Researcher: The target is a DUF2087 domain-containing protein from Frigidibacter, possibly a single domain of it. The site is a mostly helical surface with adjoining loops, and the binder is a nanobody.

Target sequence: MLDKTITNALLALRAQIIRENLDGLEHVNALLIQRGIDPAAQHVRRKIPVDSCKQREVKMIVLEALRGGAKRPAEIGAHFIACKPEVAPDRAMLRVYRAIYKMRDGGAVVKDGGAWRLAQ

Starting nanobody: QVQLQESGGGLVQAGGSLRLSCAAAGRTSNIYLMGWFRQAPGKEREFVGTMNWSNGRTYYADSVKGRFIISRDNAKNTVYLQMNSLKPEDTAVYYCAALALSPNLDSLSWYWGQGTQVTVSS

Modelled complex:
Amino acid sequence: MLDKTITNALLALRAQIIRENLDGLEHVNALLIQRGIDPAAQHVRRKIPVDSCKQREVKMIVLEALRGGAKRPAEIGAHFIACKPEVAPDRAMLRVYRAIYKMRDGGAVVKDGGAWRLAQ
Amino acid sequence: QVQLQESGGGLVQAGGSLRLSCAAAGRTSNIYLMGWFRQAPGKEREFVGTMNWSNGRTYYADSVKGRFIISRDNAKNTVYLQMNSLKPEDTAVYYCAALALSPNLDSLSWYWGQGTQVTVSS
């Protein structure tokens, strides 16, 4: 009885995490597996598109990477590859440098030693 | 350099589950992502999923979302791939991968394990 209640709560939480693209899916799935429930047998359709950065423009990827403070170009490139993992590192770095210099010329970023940061 | 050691591959029936493990050793201090790629016979290597090593955020290919779960053991520099509801089209060599930055943060590269075979039979 309590077991069924906990299982149903985990399934509902999992569905909400998937629908809203929230963090914690792996933890909820692990708890379901521990209870003998296959999470992948549960069909959940997302209500809104996943906030996936696959489609995101390079400029927005750079801005997001710099939200936490100044970053070196390779750190920004790693964030780019986190969004577009099929892009080779050398191509990712070329796209990142091109975007950074354009954003510098437009006043959005400034060089901070070997790193780059948001202008404000 | 980072060294990656995979385990857990094998033969499983469709609808079944399998858990892959990958331990990272050697130069691990500048790992940005750890994750999984796969390569089916006659096809190019394709992305499966990654985990950002600093914050644990995961990202999955559409073909595996909801079925595959990446997790980690913080104490062991180990990433896992829990594969559920396996289908014959999931048959492939699965590669552990680490995206690591050079110590001066000026360059980055993928580092690869040897691969482990997963075969899903009907």

How do the two meet?

Modeller: All structures and outcomes here are computed predictions, not measurements. Numbering runs sequentially along each chain, without an antibody scheme. The binder's CDR1 and CDR3 loops cover the target helix from Ala74 to Ala82, while its framework residue Phe47 lies against target Pro85 and Glu86. Each candidate is compared with the parent, meaning the best design so far.

Researcher: What about tyrosine in place of both Leu33 in CDR1 and Leu99 in CDR3?

Modeller: Leu33 touches target Ile81 and Ala82, and Leu99 touches target Ala78 and Ile81. The candidate ranks far worse, with no reliable pose. Two bulky rings may crowd the helix, though their effects cannot be separated.

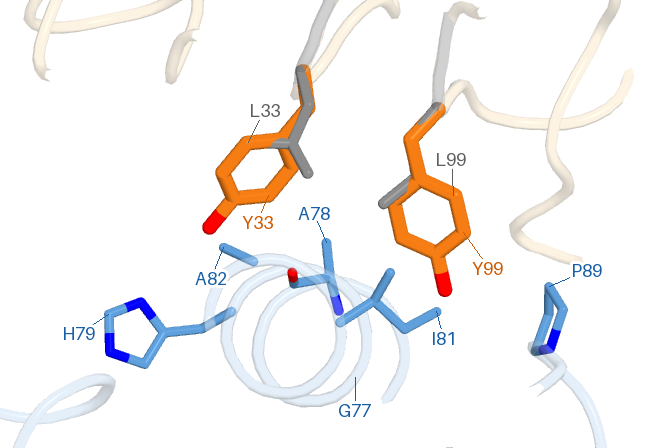
Tyrosine in place of Leu33 and Leu99, overlaid on the parent's pose, with old side chains gray, new ones orange and target residues, including Ala78, Ile81 and Ala82, blue. Here and below, any dashes link polar atoms that lie close in one sampled model; the discussion ignores those that don't recur across predictions.

Researcher: And glutamine in place of Leu33, with tyrosine in place of Trp110?

Modeller: Trp110, in CDR3, rests on target Ile81 and Pro89, sharing Ile81 with the binder's Leu33. This pair is predicted to bind worse, and its placement is uncertain. Polar glutamine may suit the nonpolar patch poorly, but either edit could be responsible.

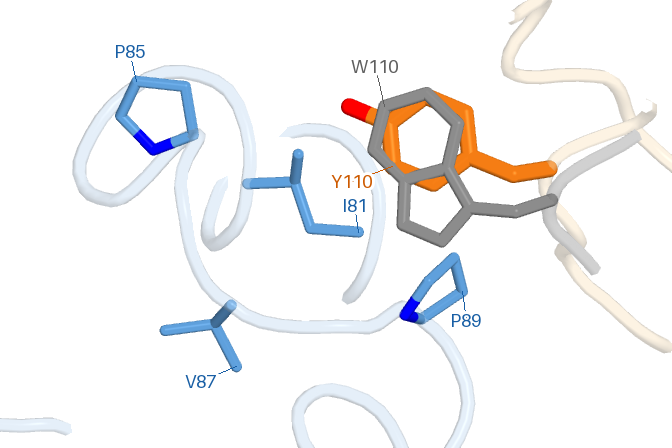
Tyrosine in place of Trp110, near target Ile81, Pro85 and Pro89.

Researcher: What does phenylalanine in place of Trp110 do alone?

Modeller: Replacing the indole that covers target Ile81 and Pro89 brings a large predicted loss. No dependable pose emerges. Phenylalanine is smaller and cannot donate a side-chain hydrogen bond, so reach or polarity may matter here.

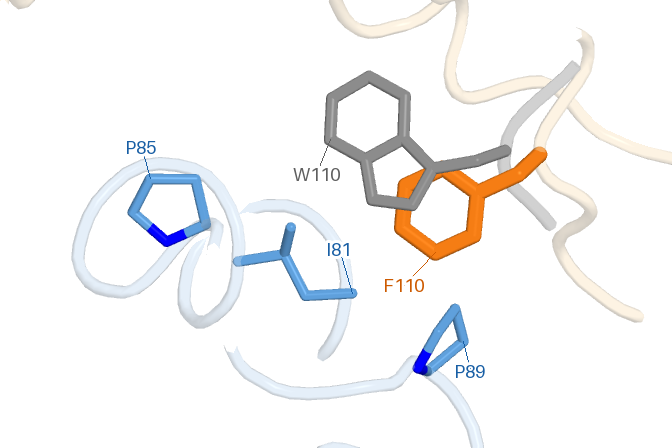
Phenylalanine in place of Trp110, overlaid on the parent's pose beside target Ile81, Pro85 and Pro89.

Researcher: How about histidine in place of Tyr32 and phenylalanine in place of Leu33?

Modeller: In CDR1, Tyr32 meets target Ala78 and His79, while Leu33 meets target Ile81 and Ala82. The edits are predicted to be very damaging. Without a trustworthy pose, contacts cannot say why.

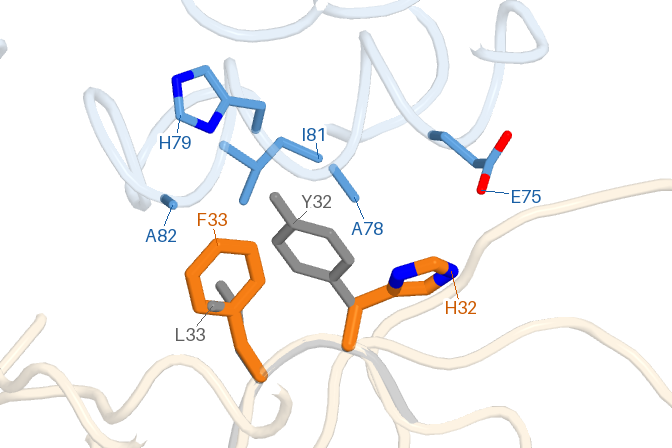
Histidine in place of Tyr32 and phenylalanine in place of Leu33, overlaid on the parent's pose near target Ala78, His79, Ile81 and Ala82.

Researcher: And isoleucine in place of Leu33?

Modeller: This exchanges the leucine against target Ile81 and Ala82 for its isomer. Predicted affinity is much lower, and the binding arrangement is unresolved. Both residues are hydrophobic, so I suspect shape: isoleucine branches nearer the backbone, where room may be limited.

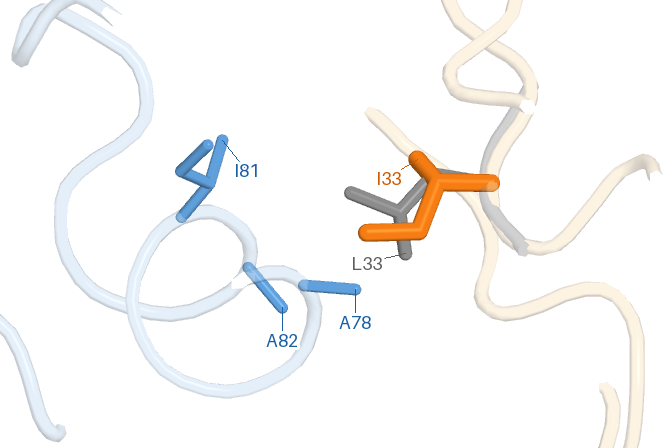
Isoleucine in place of Leu33, overlaid on the parent's pose by target Ala78, Ile81 and Ala82.

Researcher: What about proline in place of Leu108, with tyrosine in place of Trp110?

Modeller: Leu108, in CDR3, lies over target Gly77, Ala78 and Ile81, and Trp110 over target Ile81 and Pro89. The candidate ranks far better and becomes the parent, carrying both edits forward.

Pro108 touches target Ala74, Ala78, Ile81 and Met93. Tyr110 keeps the tryptophan's partners and adds a hydrogen bond to the backbone of target Pro85. The binder shifts, so its Thr50 meets target Pro85 and its Tyr59 hydrogen-bonds to target Glu86, while framework contacts with target Arg14 and Asp38 disappear. Proline may stiffen the loop while tyrosine anchors it, but neither earns the credit alone.

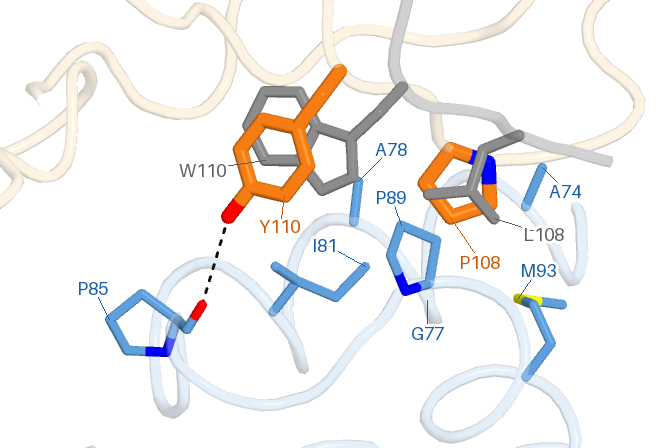
Proline in place of Leu108 and tyrosine in place of Trp110, with target Ala74, Ile81, Pro85, Pro89 and Met93.

Researcher: In CDR2, what about serine in place of Met51 and valine in place of Arg57?

Modeller: Met51 has no consistent target contact, whereas Arg57 forms a salt bridge with target Asp51. The predicted loss is large, leaving no convincing pose. Removing the charge pair could explain it, as could disturbing the nanobody's own packing around Met51.

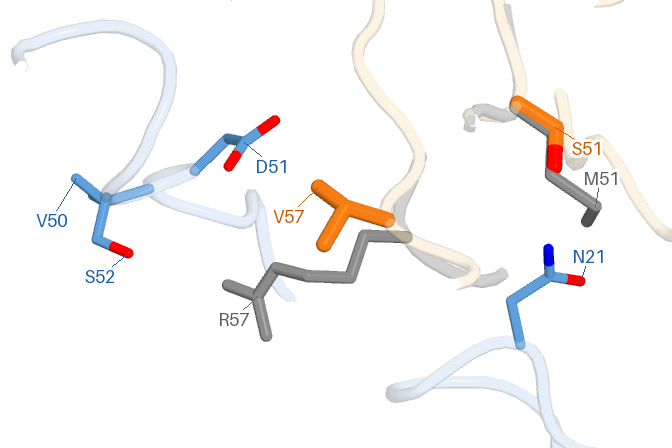
Serine in place of Met51 and valine in place of Arg57, overlaid on the parent's pose near target Val50, Asp51 and Ser52.

Researcher: And aspartate in place of Tyr59, with proline in place of Leu99?

Modeller: Tyr59, in CDR2, touches target Lys54 and Pro85 besides bonding to Glu86. Leu99 covers target Ala78 and Ile81. The candidate is predicted to bind far worse and cannot be placed reliably. Aspartate might repel target Glu86, and proline might distort CDR3.

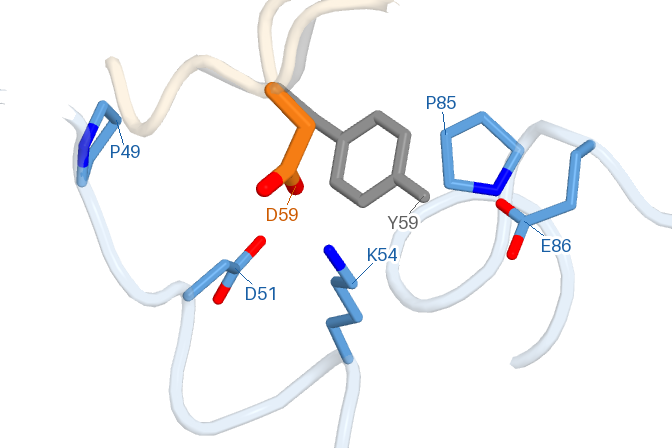
Aspartate in place of Tyr59, overlaid on the parent's pose near target Lys54, Pro85 and Glu86.

Researcher: What happens with aspartate in place of Asn52?

Modeller: This CDR2 asparagine only grazes target Ala82. The edit ranks worse. Aspartate grazes the same residue, but the binder moves, losing Tyr59's hydrogen bond to target Glu86 and Leu101's contact with target Glu75. The added charge may therefore act indirectly.

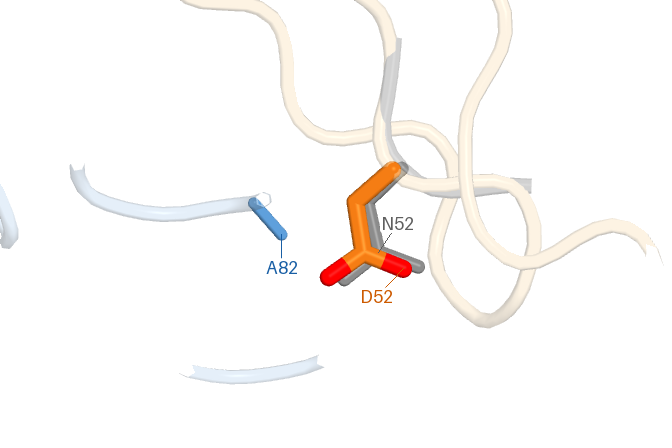
Aspartate in place of Asn52 beside target Ala82, with the parent overlaid on the new pose.

Researcher: And serine in place of Tyr32?

Modeller: In this parent, Tyr32 leans on target Ala78. The edit is predicted to be strongly damaging, with no settled pose. Serine is probably too short to cover the helix as the ring does.

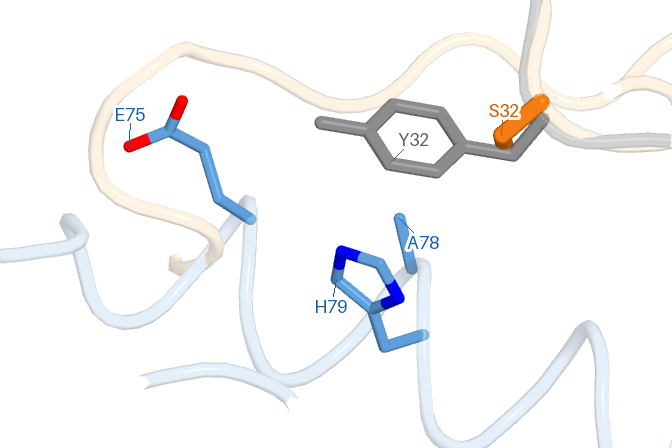
Serine in place of Tyr32, overlaid on the parent's pose near target Glu75, Ala78 and His79.

Researcher: What about arginine in place of Leu33, together with aspartate in place of Asn52?

Modeller: Leu33 sits against target Ala82, which the binder's Asn52 just brushes. Predicted affinity is far lower, and no credible pose appears. The aspartate is already unfavorable alone, and a long, charged arginine facing a small nonpolar residue plausibly adds to the cost.

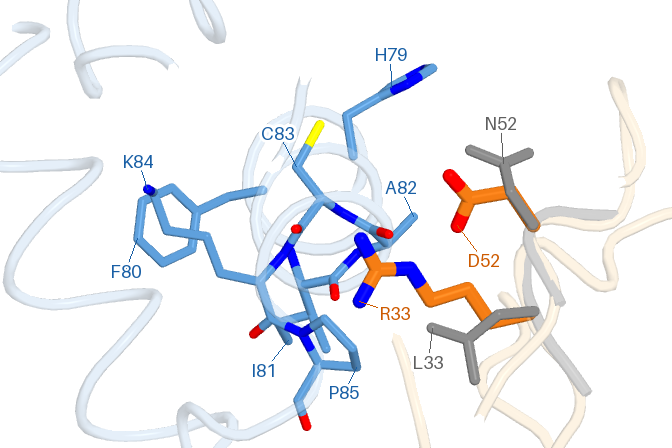
Arginine in place of Leu33 and aspartate in place of Asn52, overlaid on the parent's pose along target His79 to Pro85.

Researcher: How does methionine in place of Leu33 fare?

Modeller: The leucine's partner is again target Ala82. This candidate ranks far worse. Methionine keeps that contact, but the pose changes and the binder's Tyr59 loses target Pro85 and Glu86. Accommodating the longer chain may displace CDR2.

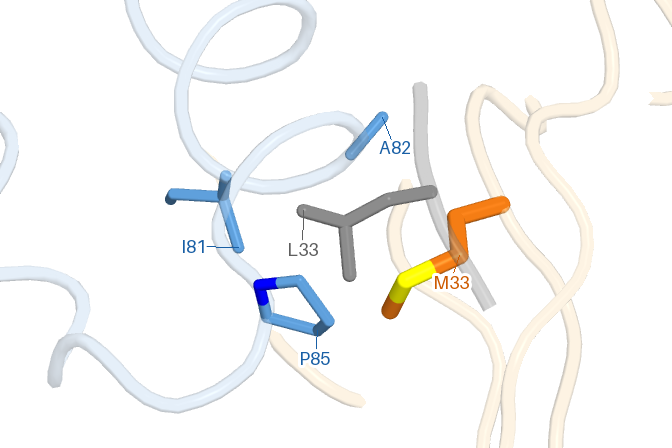
Methionine in place of Leu33, with target Ile81, Ala82 and Pro85.

Researcher: And alanine in place of Leu33?

Modeller: Trimming the leucine that faces target Ala82 is predicted to be advantageous, so Ala33 joins Pro108 and Tyr110 in the parent. Alanine still touches target Ala82. As the binder resettles, its Leu99 also reaches that residue, and its Tyr59 gains target Cys83 while giving up Lys54 and the hydrogen bond to Glu86. A small side chain probably lets its neighbors fit the helix more closely, which agrees with the losses for every larger replacement here.

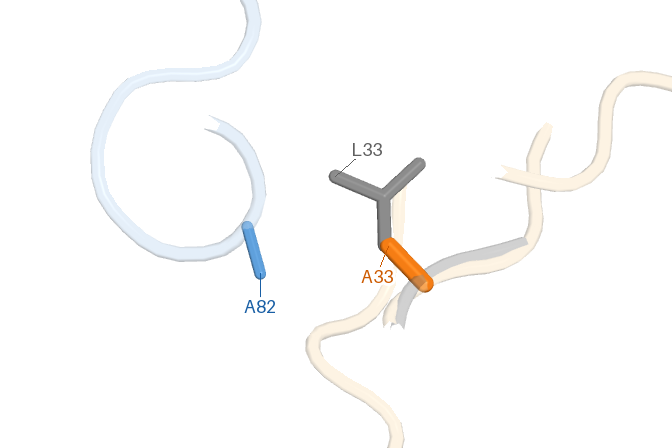
Alanine in place of Leu33 beside target Ala82, with the earlier binder overlaid on the new pose.

Researcher: What about aspartate in place of Asn52, with phenylalanine in place of Leu105?

Modeller: Asn52 skims target Ala82 and Cys83, and Leu105, in CDR3, skims target Arg72 and Ala74. The pair is predicted to be tolerated, ranking about level, and the parent stays. In a shifted pose, Asp52 brushes target Ala82 and Phe105 makes a backbone hydrogen bond with target Arg72. That bond might offset a cost from aspartate, or aspartate may matter less in this parent.

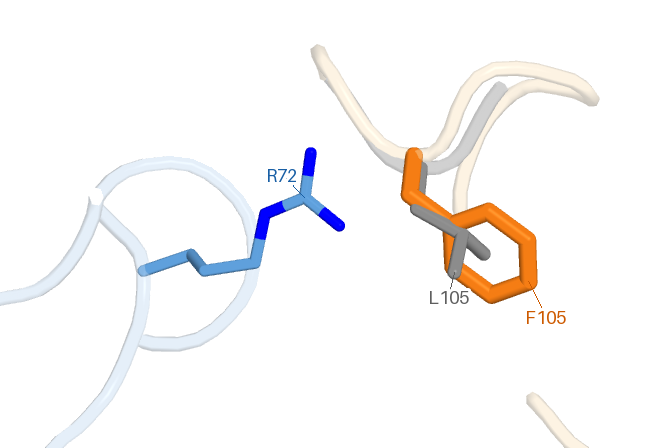
Phenylalanine in place of Leu105, beside target Arg72.

Researcher: And tyrosine in place of Leu101, with tryptophan in place of Tyr110?

Modeller: Leu101, in CDR3, contacts target Ala74 and Glu75. Tyr110 contacts target Ile81 and Pro89 and bonds to the Pro85 backbone. The result is a large predicted loss. Tyr101 retains only target Ala74, while Trp110 touches all three of the tyrosine's partners without the hydrogen bond. The binder shifts, and its Leu99 leaves target Ala82. The missing bond may contribute, but neither edit is isolated.

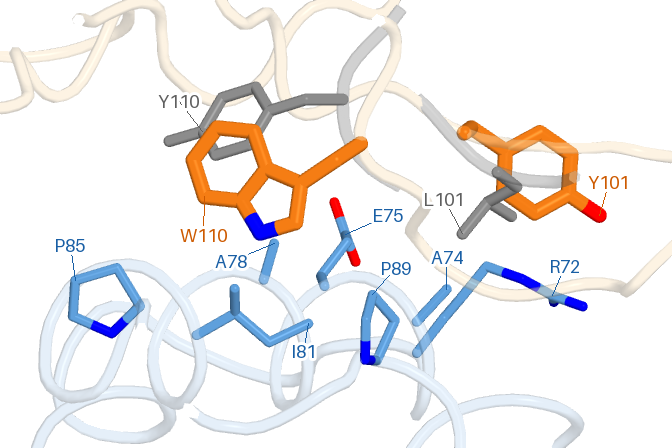
Tyrosine in place of Leu101 and tryptophan in place of Tyr110, with target Ala74, Glu75, Ile81, Pro85 and Pro89.

Researcher: What does lysine in place of Leu101 do?

Modeller: It replaces the leucine lying on target Ala74 and Glu75, and the candidate is predicted to bind much worse. Its pose is undetermined. Despite the nearby glutamate, this spot seems to favor nonpolar packing over a positive charge.

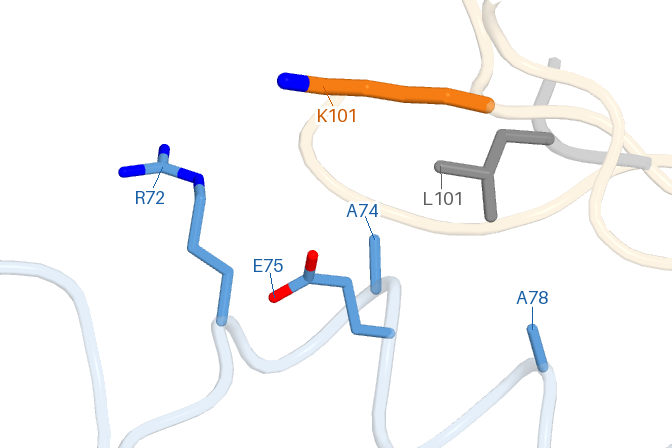
Lysine in place of Leu101, overlaid on the parent's pose near target Arg72, Ala74 and Glu75.

Researcher: How about tryptophan in place of Tyr32?

Modeller: Tyr32 still rests on target Ala78. Predicted affinity is lower with the edit. Tryptophan keeps that contact and adds target Glu75, so the contacts do not explain the loss. The accompanying shift in pose may reflect an awkward fit for the larger ring.

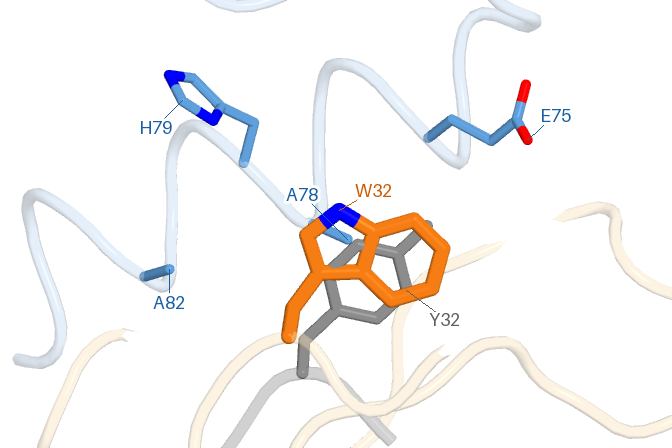
Tryptophan in place of Tyr32, with target Glu75, Ala78, His79 and Ala82.

Researcher: And leucine in place of Tyr59, with proline in place of Leu99?

Modeller: Tyr59 meets target Cys83 and Pro85, and Leu99 spans target Ala78, Ile81 and Ala82. The candidate ranks far worse. Leu59 loses target Cys83, and Pro99 loses target Ala78. The binder also moves, its Tyr32 gaining target His79 and its Tyr110 losing target Pro89. Thinner packing is a likely cause, though each edit's share is unknown.

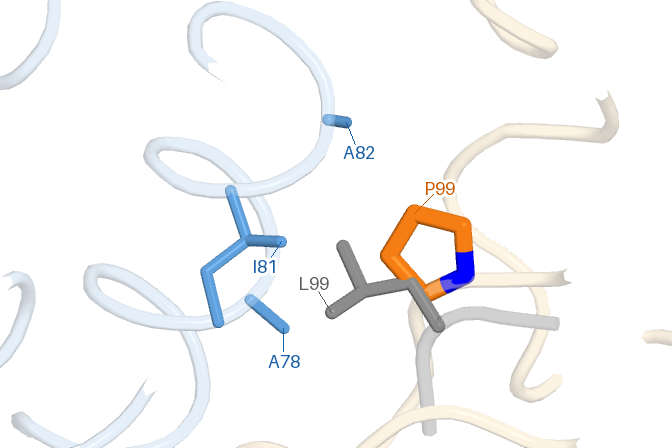
Proline in place of Leu99, with target Ala78, Ile81 and Ala82.

Researcher: Which design ranks best overall?

Modeller: The one with alanine in place of Leu33, proline in place of Leu108 and tyrosine in place of Trp110. It ranks far better than the start, and its interface is predicted with confidence.

Final nanobody: QVQLQESGGGLVQAGGSLRLSCAAAGRTSNIYAMGWFRQAPGKEREFVGTMNWSNGRTYYADSVKGRFIISRDNAKNTVYLQMNSLKPEDTAVYYCAALALSPNLDSPSYYWGQGTQVTVSS

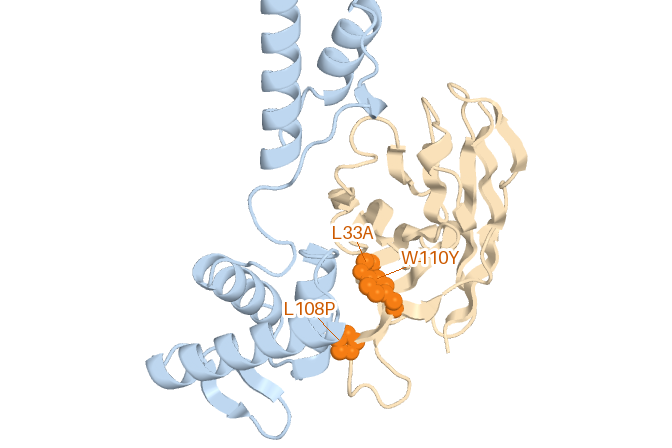
The whole final complex, with the target pale blue, the binder pale orange and side chains that differ from the start as orange spheres.

Researcher: What does this target want from a binder?

Modeller: The predictions favor close, largely nonpolar packing over target Ala74, Ala78, Ile81, Ala82 and Pro85. In the binder's CDR1, that means a tyrosine ring at 32 and a small alanine at 33. In CDR3, they favor leucines at 99 and 101 along the helix, plus Pro108 and Tyr110 as a pair, the proline reaching target Met93 and the tyrosine hydrogen-bonding to the target's Pro85 backbone. The binder's Phe47, Thr50 and Tyr59 complete the packing around that target proline.

They argue against larger side chains at binder position 33, serine or tryptophan at 32, lysine at 101 and phenylalanine at 110, and aspartate at 52 shows no benefit. Proline at 99 and replacing Arg57 or Tyr59 also look unfavorable, though that evidence comes only from paired edits.